# Substitutions in a minibinder against Achromobacter endoribonuclease EndoA

Target sequence: MSSAVFPQPRRGEIYWADLNPVIGSEQGNRRPVLIVGPDALNHIAANNTVITLPITSKGKEDRLTLWVQADGAKGYAVLNQVRTLDKRRLQSLAGSVDPAQLTEILTRLRQIFS

Starting binder sequence: GEKIFLEALLFLQAGAIVLKEYPEELSDSDKRELIRFMKDLVKLLKKKAKKKKGKKAKEIEKLFKLAESFEDLDEEFLEKLLEIIENIFQ

Predicted structure:
């Protein structure tokens, strides 16, 4: 293998991501994240930035969290912890939330933003 | 509060860079979606703004005034937006 190919994320996908301070460190801070940024940001090769929500197994559904599920990951998306990540931090695709769930997530984010 | 305010600025910056530097890579629907997202970010920034002191407060006020004309997202608007955001982060 001559070089790694970065994933090309789509809005609504859940990825396992390396959240260690240094990309590729062995500290084990690997967590699922949900891609919520517009695909206009996700698909530009010169743009390394994706917008994500962390997913946690610890919590309950409330105003700031929403249960999400895909084939390879599930948990509470933490709406007020939306953050940018470098695409290189995305490791493996865990699946996609269905379209109705994505619509609800984006609606809730708009409510927090407005 | 403070964390989401700073992240919203980063999201706004990323959107502005893409619209300014890579417009040919965006479909019309992608542009509309991105612009709507950026408008929502500015509303959040207005709603969650805390009193800021000195230079940051002046730059944040410029951001809110610029947002009043957000429907005219031309290159000059995007340049002003990016300059304001950069000054906030300094």
């Amino acid at each position: 293998m001559s070089s790694a190919v970065f994933p090309q994320p789509r809005r609504g996908e859940i990825y396992w991501a390396d959240l260690n301070p240094v990309i590729g460190s062995e500290q084990g801070n690997r967590r699922p994240v949900l891609i919520v940024g517009p695909d206009a940001l996700n698909h530009i090769a010169a743009n390394n930035t994706v917008i994500t929500l962390p997913i946690t197994s610890k919590g309950k559904e409330d105003r700031l969290t929403l249960w999400v599920q895909a084939d390879g990951a599930k948990g509470y998306a933490v709406l007020n912890q939306v953050r940018t990540l470098d695409k290189r931090r995305l490791q493996s695709l865990a699946g996609s939330v269905d379209p109705a769930q994505l619509t609800e997530i984006l609606t809730r984010l708009r409510q927090i933003f407005s | 509060g403070e964390k989401i305010f700073l992240e919203a600025l980063l999201f706004l910056q990323a959107g502005a860079i893409v619209l300014k530097e890579y417009p040919e890579e965006l479909s019309d629907s992608d542009k509309r979606e991105l612009i709507r997202f950026m408008k929502d970010l500015v509303k959040l920034l207005k709603k969650k703004a805390k009193k800021k002191k000195g230079k940051k407060a002046k730059e944040i006020e410029k951001l809110f005034k610029l947002a009043e004309s957000f429907e005219d997202l031309d290159e000059e608007f995007l340049e002003k937006l990016l300059e304001i955001i950069e000054n906030i982060f300094q």

All structures and outcomes described here were computed, not measured, and real binding may differ.

## Glu7Gln

With Glu7Gln, the binder was predicted to bind more strongly. Like the glutamate before it, this first-helix glutamine lay against target Arg83 and hydrogen-bonded to the backbone of Thr84. Binder Leu26 gained contact with target Ile44, but the contacts did not explain why losing a negative charge beside an arginine helped. This mutant became the parent sequence.

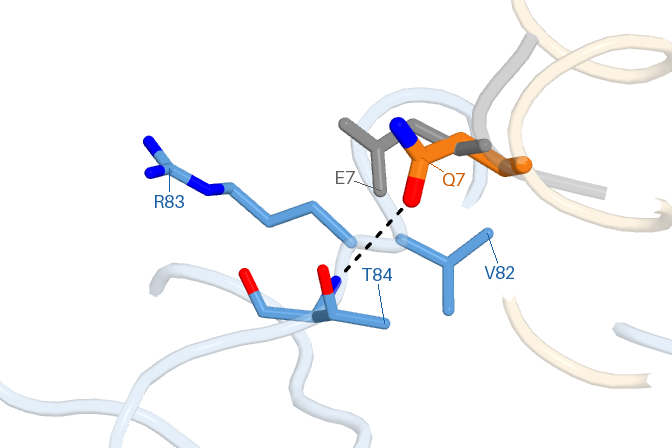
Glu7Gln with target Val82, Arg83 and Thr84, showing the old side chain in gray, the new one in orange and target residues in blue. Throughout, dashed lines are the polar contacts of just the one model drawn; the description keeps to bonds found in a majority of the models.

## Asp30Val/Phe37Gln

Asp30Val/Phe37Gln was computed to be highly unfavorable. In the parent's second helix, Asp30 had touched target Ala40, and Phe37 had rested on target Pro38 and Ile51. The mutant could not be placed reliably on the target. A polar amide probably suited that nonpolar patch poorly, although Asp30Val may have contributed.

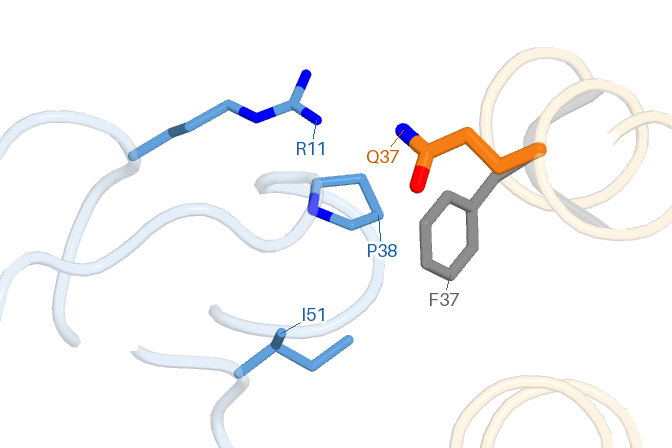
Phe37Gln, overlaid on the earlier pose, with target Arg11, Pro38 and Ile51.

## Gln7Trp/Glu33Lys

Gln7Trp/Glu33Lys greatly loosened the predicted grip, leaving no dependable binding arrangement. Tryptophan may have been too bulky for the place beside target Arg83 and Thr84. Binder Glu33 had touched target Pro38 and, in the starting design, formed a salt bridge with target Arg11, so a lysine there might also have been repelled.

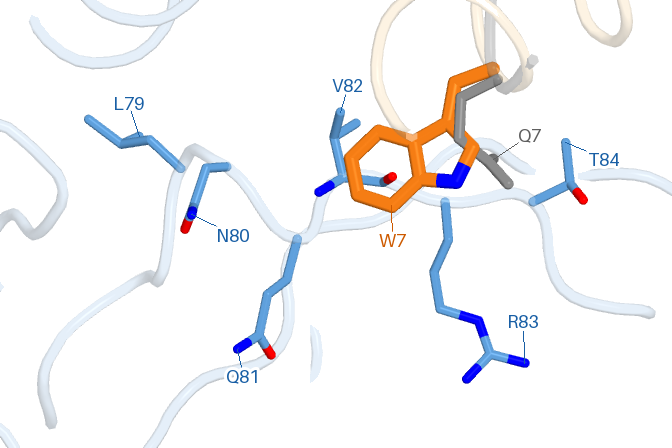
Gln7Trp, overlaid on the earlier pose, with target Leu79 through Thr84.

## Leu10Ile

The Leu10Ile mutant's predicted binding was judged worse than the parent's. Both side chains only grazed target Thr84, but binder Gln7 lost its hydrogen bond to that residue's backbone. Isoleucine branches closer to the main chain than leucine and may have nudged the first helix. The parent was kept.

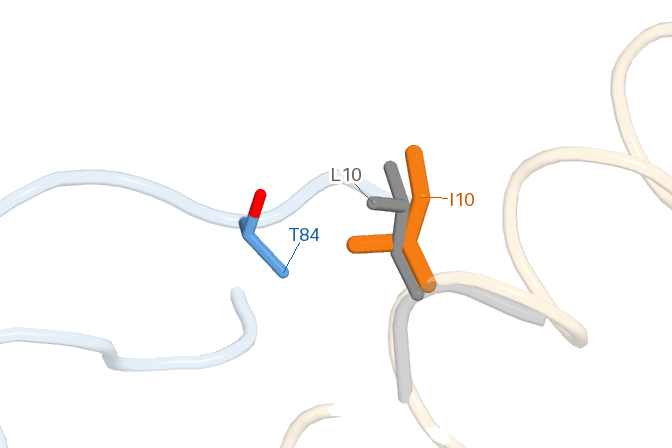
Leu10Ile with target Thr84.

## Lys3Tyr/Leu44Ala

Predicted affinity after Lys3Tyr/Leu44Ala turned out much higher. Binder Lys3 had made no lasting contact, whereas tyrosine lay against target Gln81 and hydrogen-bonded to the backbone of Val82. Binder Ala44 still touched target Phe113, as the leucine had, and binder Ala8 and Phe11 now reached that ring too, while binder Ile4 met target Ile112.

The smaller alanine may have let the helices close around target Phe113 while tyrosine added an anchor, though neither substitution was tested alone. Despite losing the Gln7 hydrogen bond and the contact between binder Val18 and target Ile44, this mutant became the parent.

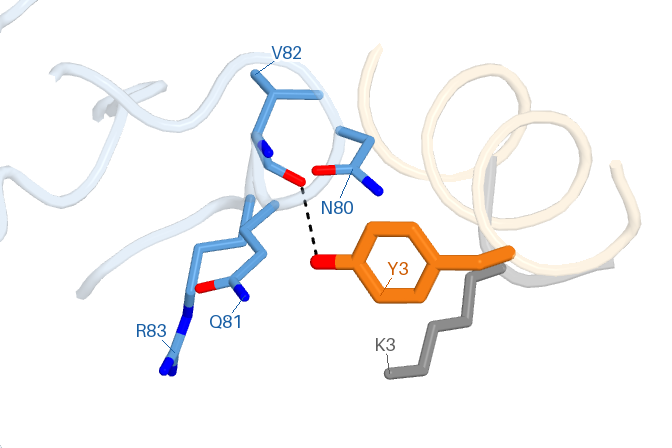
Lys3Tyr with target Asn80, Gln81, Val82 and Arg83.

## Phe11Leu/Leu26Ile

Phe11Leu/Leu26Ile severely impaired modelled engagement, and no trustworthy complex emerged. Binder Phe11 had spanned target Ile51, Val82, Arg83, Thr84 and Phe113, a surface that leucine probably could not cover as fully. The loop substitution could also have disturbed the contact between binder Leu26 and target Ile44.

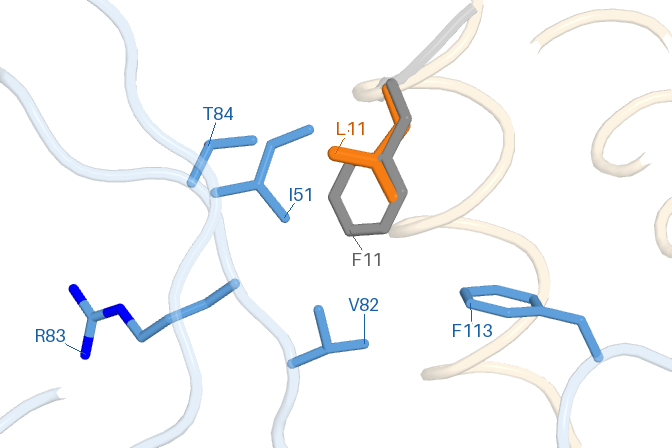
Phe11Leu with target Ile51, Val82, Arg83, Thr84 and Phe113.

## Glu25Ile/Phe37Trp

Carrying Glu25Ile/Phe37Trp, the binder was expected to bind less strongly. Both positions kept their partners: target Ile44 for binder residue 25, and target Pro38 and Ile51 for residue 37. However, binder Glu33 lost the hydrogen bonds it had by then formed to the backbone of target Asp39 and Ala40, and binder Val18 left target Leu41. The larger ring may have displaced its neighbors, though Glu25Ile could share responsibility.

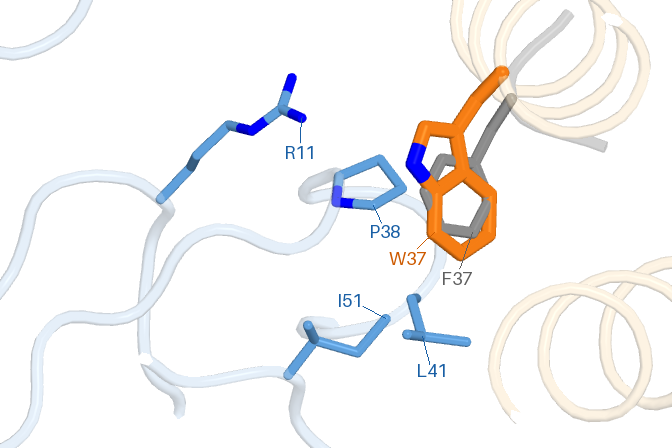
Phe37Trp with target Arg11, Pro38, Leu41 and Ile51.

## Glu33His/Phe37Leu

Glu33His/Phe37Leu was predicted to be strongly unfavorable, with no credible placement on the target. Binder Glu33 had bonded to the backbone of target Asp39 and Ala40 at the start of a helix, where exposed amide groups welcome a carboxylate. Histidine would mimic that poorly, and leucine offered target Pro38 and Ile51 less surface than phenylalanine. Either could have caused the decline.

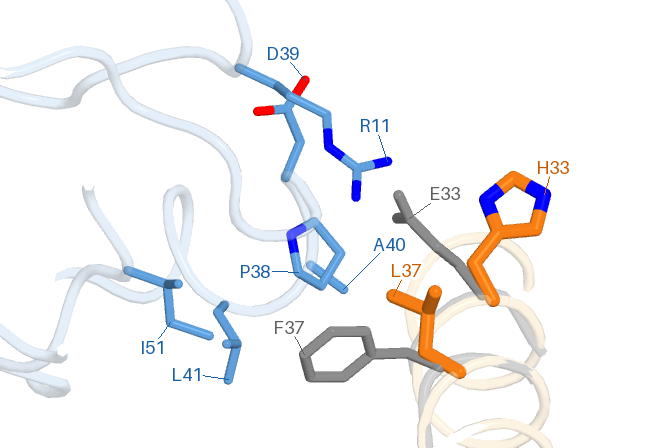
Glu33His/Phe37Leu, overlaid on the earlier pose, with target Arg11, Pro38 through Leu41, and Ile51.

## Ala14Ile/Lys48Arg

Ala14Ile/Lys48Arg tightened the modelled grip. Binder Ala14 had only brushed target Leu41 and Thr49, while isoleucine settled against Leu41, plausibly filling a nonpolar gap. In the second helix, Lys48 had touched target Phe113 and hydrogen-bonded to the backbone of Ile112; arginine, with more hydrogen-bond donors, bonded to both backbones. Binder Ile4 also reached target Asn80. Both substitutions were carried forward, their separate effects unknown.

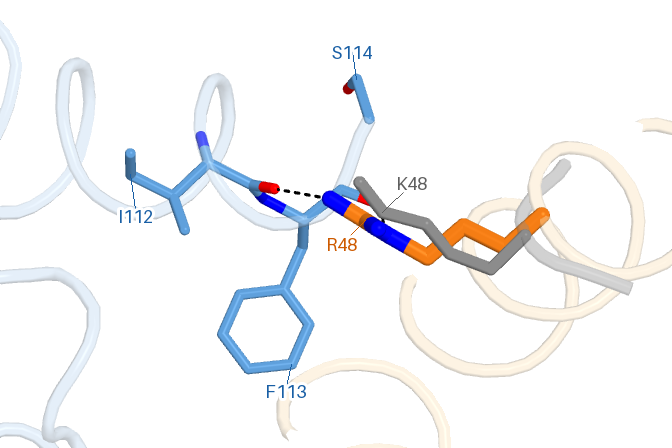
Lys48Arg with target Ile112, Phe113 and Ser114.

## Ile4Leu/Phe64Tyr

Computed binding of Ile4Leu/Phe64Tyr was judged about equivalent to the parent's. Binder Leu4 retained target Ile112 and Phe113 but lost Asn80, apparently at little cost. Position 64, in the binder's third helix, made no sustained target contact with either ring. Neither substitution was kept.

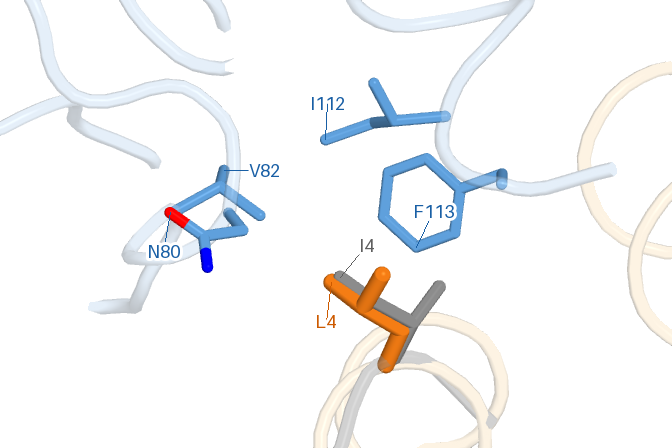
Ile4Leu with target Asn80, Val82, Ile112 and Phe113.

## Ala8Tyr/Leu10Ile/Lys20His/Lys47Met

Expected affinity rose following Ala8Tyr/Leu10Ile/Lys20His/Lys47Met. Binder Ala8 had touched only target Phe113; tyrosine added Ile112 and a hydrogen bond to the backbone of Leu109. Binder Met47 kept the lysine's contact with target Ser114 and added Phe113, a good partner for its flexible nonpolar chain. Binder Ile10 lost contact with target Thr84, and position 20 remained uninvolved.

Elsewhere, binder Asp40 met target Arg110, binder Arg48 traded its backbone bonds for contact with target Phe113, and binder Phe11 left that ring. Tyr8 and Met47 were plausible sources of the gain, but neither was isolated. The whole set entered the parent, including Leu10Ile, which had been unfavorable alone.

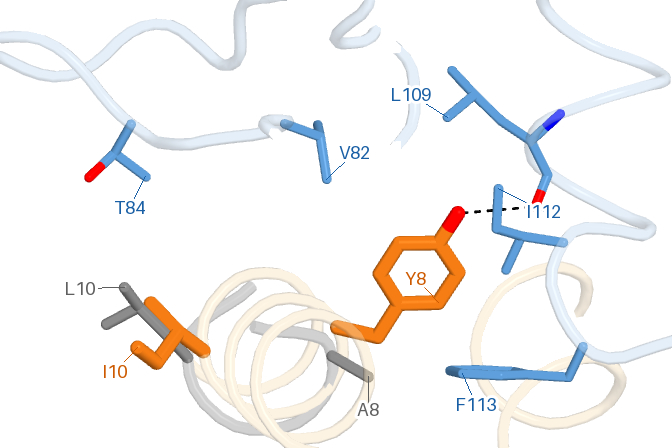
Ala8Tyr and Leu10Ile with target Val82, Thr84, Leu109, Ile112 and Phe113.

## Glu25Asp/Ala44Met

When the binder took on Glu25Asp/Ala44Met, its predicted engagement was impaired. The shorter Asp25 scarcely reached target Ile44, against which the glutamate had rested. Binder Met44 added target Arg110 to the alanine's contact with Phe113, but binder Asp40 lost Arg110 and binder Tyr8 lost target Ile112. Crowding at binder position 44 would fit the earlier gain accompanying Leu44Ala, although both comparisons involved another substitution.

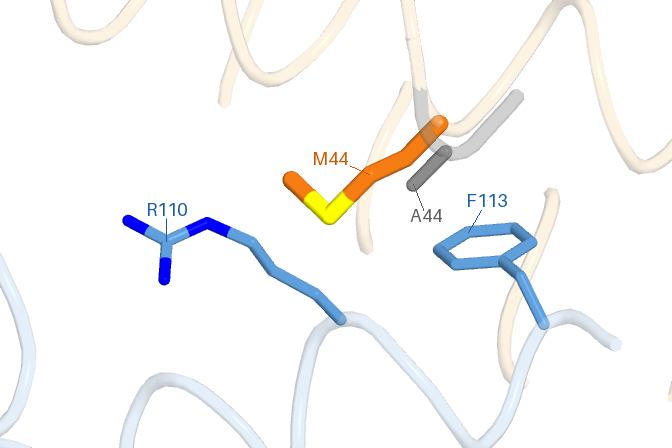
Ala44Met with target Arg110 and Phe113.

## Tyr22His/Glu75Leu

With Tyr22His/Glu75Leu, the binder was expected to bind about as strongly as before. Histidine preserved the binder loop's contact with target Ala46, suggesting that a smaller ring sufficed, though binder Val18 lost target Asn47. Position 75, in the binder's fourth helix, stayed out of the interface. The parent was retained.

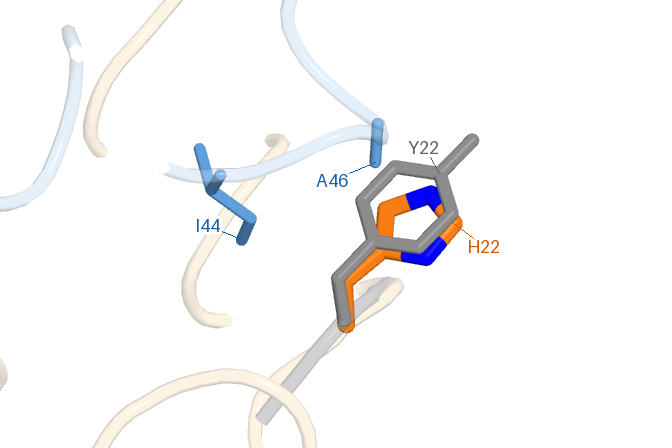
Tyr22His with target Ile44 and Ala46.

## Ile4Leu

Ile4Leu alone had essentially no predicted effect. This time binder Leu4 kept target Asn80 and Phe113 and gave up Ile112. As before, a similarly sized nonpolar side chain seemed adequate, and the parent kept its isoleucine.

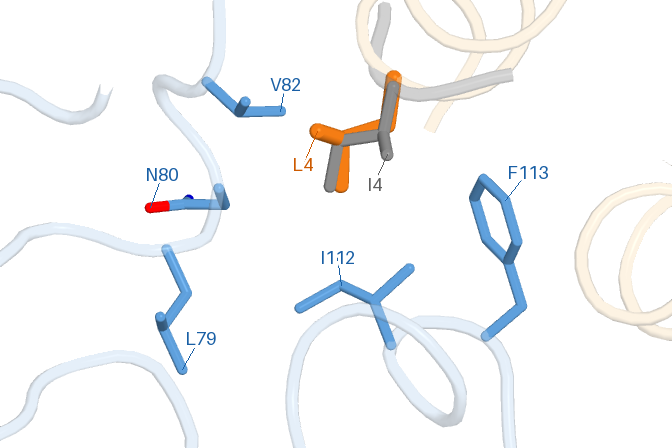
Ile4Leu with target Leu79, Asn80, Val82, Ile112 and Phe113.

## Ile4Arg

Ile4Arg sharply loosened the computed grip. The arginine touched target Asn80 and hydrogen-bonded to its backbone, but abandoned Ile112 and Phe113. Binder Tyr3 lost target Gln81 and its bond to Val82, and binder Tyr8 lost its bond to target Leu109.

New links from binder Gln7 to the backbone of target Val82, and from binder Leu26 to target Ala40, did not compensate. A long, charged side chain in this largely nonpolar spot apparently unseated the neighboring tyrosines.

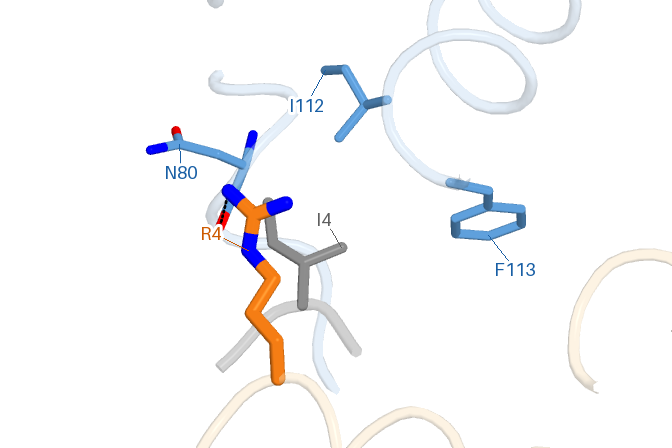
Ile4Arg with target Asn80, Ile112 and Phe113.

## Tyr8His/Phe11Tyr

Predicted binding of Tyr8His/Phe11Tyr was judged far worse, and its position on the target was uncertain. Histidine was probably too short to reproduce binder Tyr8's bond to target Leu109. Tyrosine at binder position 11 may have forced a hydroxyl into the close packing around target Ile51 and Val82. The two effects could not be separated.

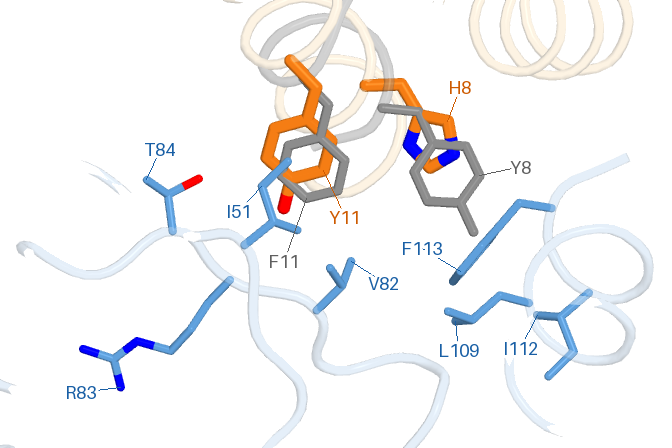
Tyr8His and Phe11Tyr with target Ile51, Val82, Arg83, Thr84, Leu109, Ile112 and Phe113.

## Tyr3His/Phe11Ile/Tyr22Leu/Asp30Ser

Modelled affinity after Tyr3His/Phe11Ile/Tyr22Leu/Asp30Ser turned out much lower. Binder His3 only skimmed target Asn80 and Gln81, without the tyrosine's bond to Val82. Binder Ile11 kept target Ile51 but lost Val82, Arg83 and Thr84. Binder Leu22 and Ser30 preserved their respective contacts with target Ala46 and Ala40.

Binder Ile4 and Tyr8 both lost target Ile112, and Tyr8 lost its bond to target Leu109. The losses clustered on the first helix, suggesting that its smaller side chains were the main problem.

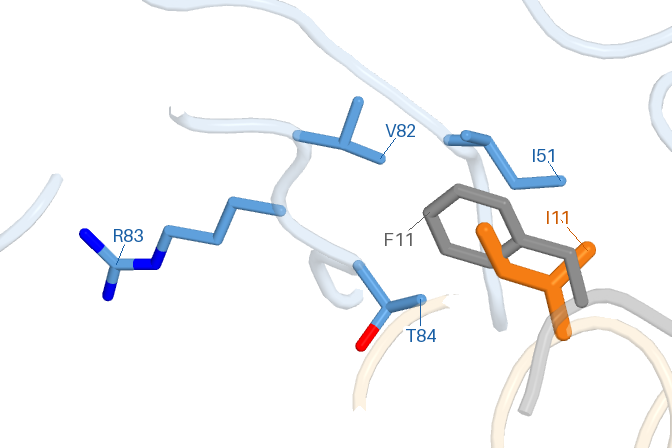
Phe11Ile with target Ile51, Val82, Arg83 and Thr84.

## Phe5Tyr/Tyr22Val

Phe5Tyr/Tyr22Val greatly impaired predicted engagement, yielding no convincing complex. Binder Phe5 had only grazed target Phe113, and binder Tyr22 had rested on target Ala46. These modest contacts did not explain so large a decline, though a disturbance of the binder's own fold was possible.

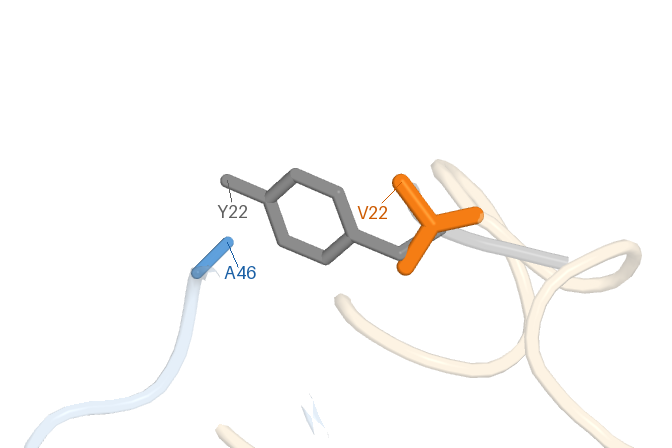
Tyr22Val with target Ala46.

## The best design and what the target favors

The best design combined Lys3Tyr/Glu7Gln/Ala8Tyr/Leu10Ile/Ala14Ile/Lys20His/Leu44Ala/Lys47Met/Lys48Arg. Its interface was confidently modelled, and its predicted binding was far better than that of the starting binder.

Final binder sequence: GEYIFLQYLIFLQIGAIVLHEYPEELSDSDKRELIRFMKDLVKALKMRAKKKKGKKAKEIEKLFKLAESFEDLDEEFLEKLLEIIENIFQ

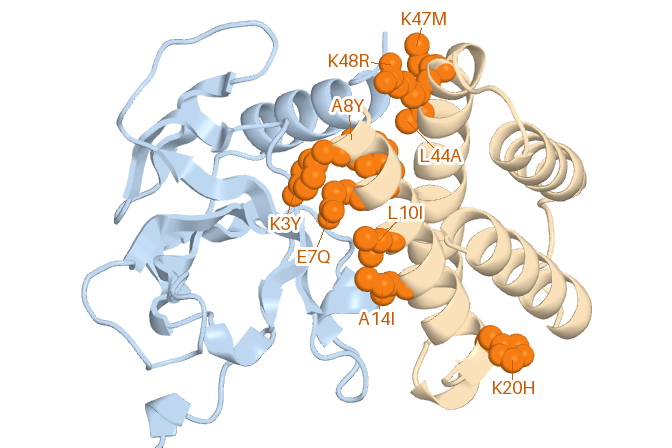
The whole final complex, with the target in pale blue, the binder in pale orange and side chains that differ from the start as orange spheres.

The predictions favored surrounding target Ile112 and Phe113 with nonpolar surface: isoleucine or leucine at binder position 4, tyrosine at 8, a small residue at 44, and the long chains of Met47 and Arg48. Binder Tyr3 and Tyr8 supplied both ring contacts and hydrogen bonds to the target backbone, at Val82 and Leu109 respectively.

They also favored phenylalanine at binder positions 11 and 37, both against target Ile51, isoleucine at 14 against target Leu41, and glutamate at 33 bonding to the backbone of target Asp39 and Ala40. Glutamine was preferred to glutamate at binder position 7, while position 22 tolerated histidine as well as tyrosine.

The clearest thing to avoid was arginine at binder position 4, which was predicted to be very damaging by itself. The predictions also disfavored replacing binder Tyr3, Tyr8, Phe11, Glu33 or Phe37, or enlarging Ala44, although that evidence came from mutants with several substitutions and was less certain for any one position.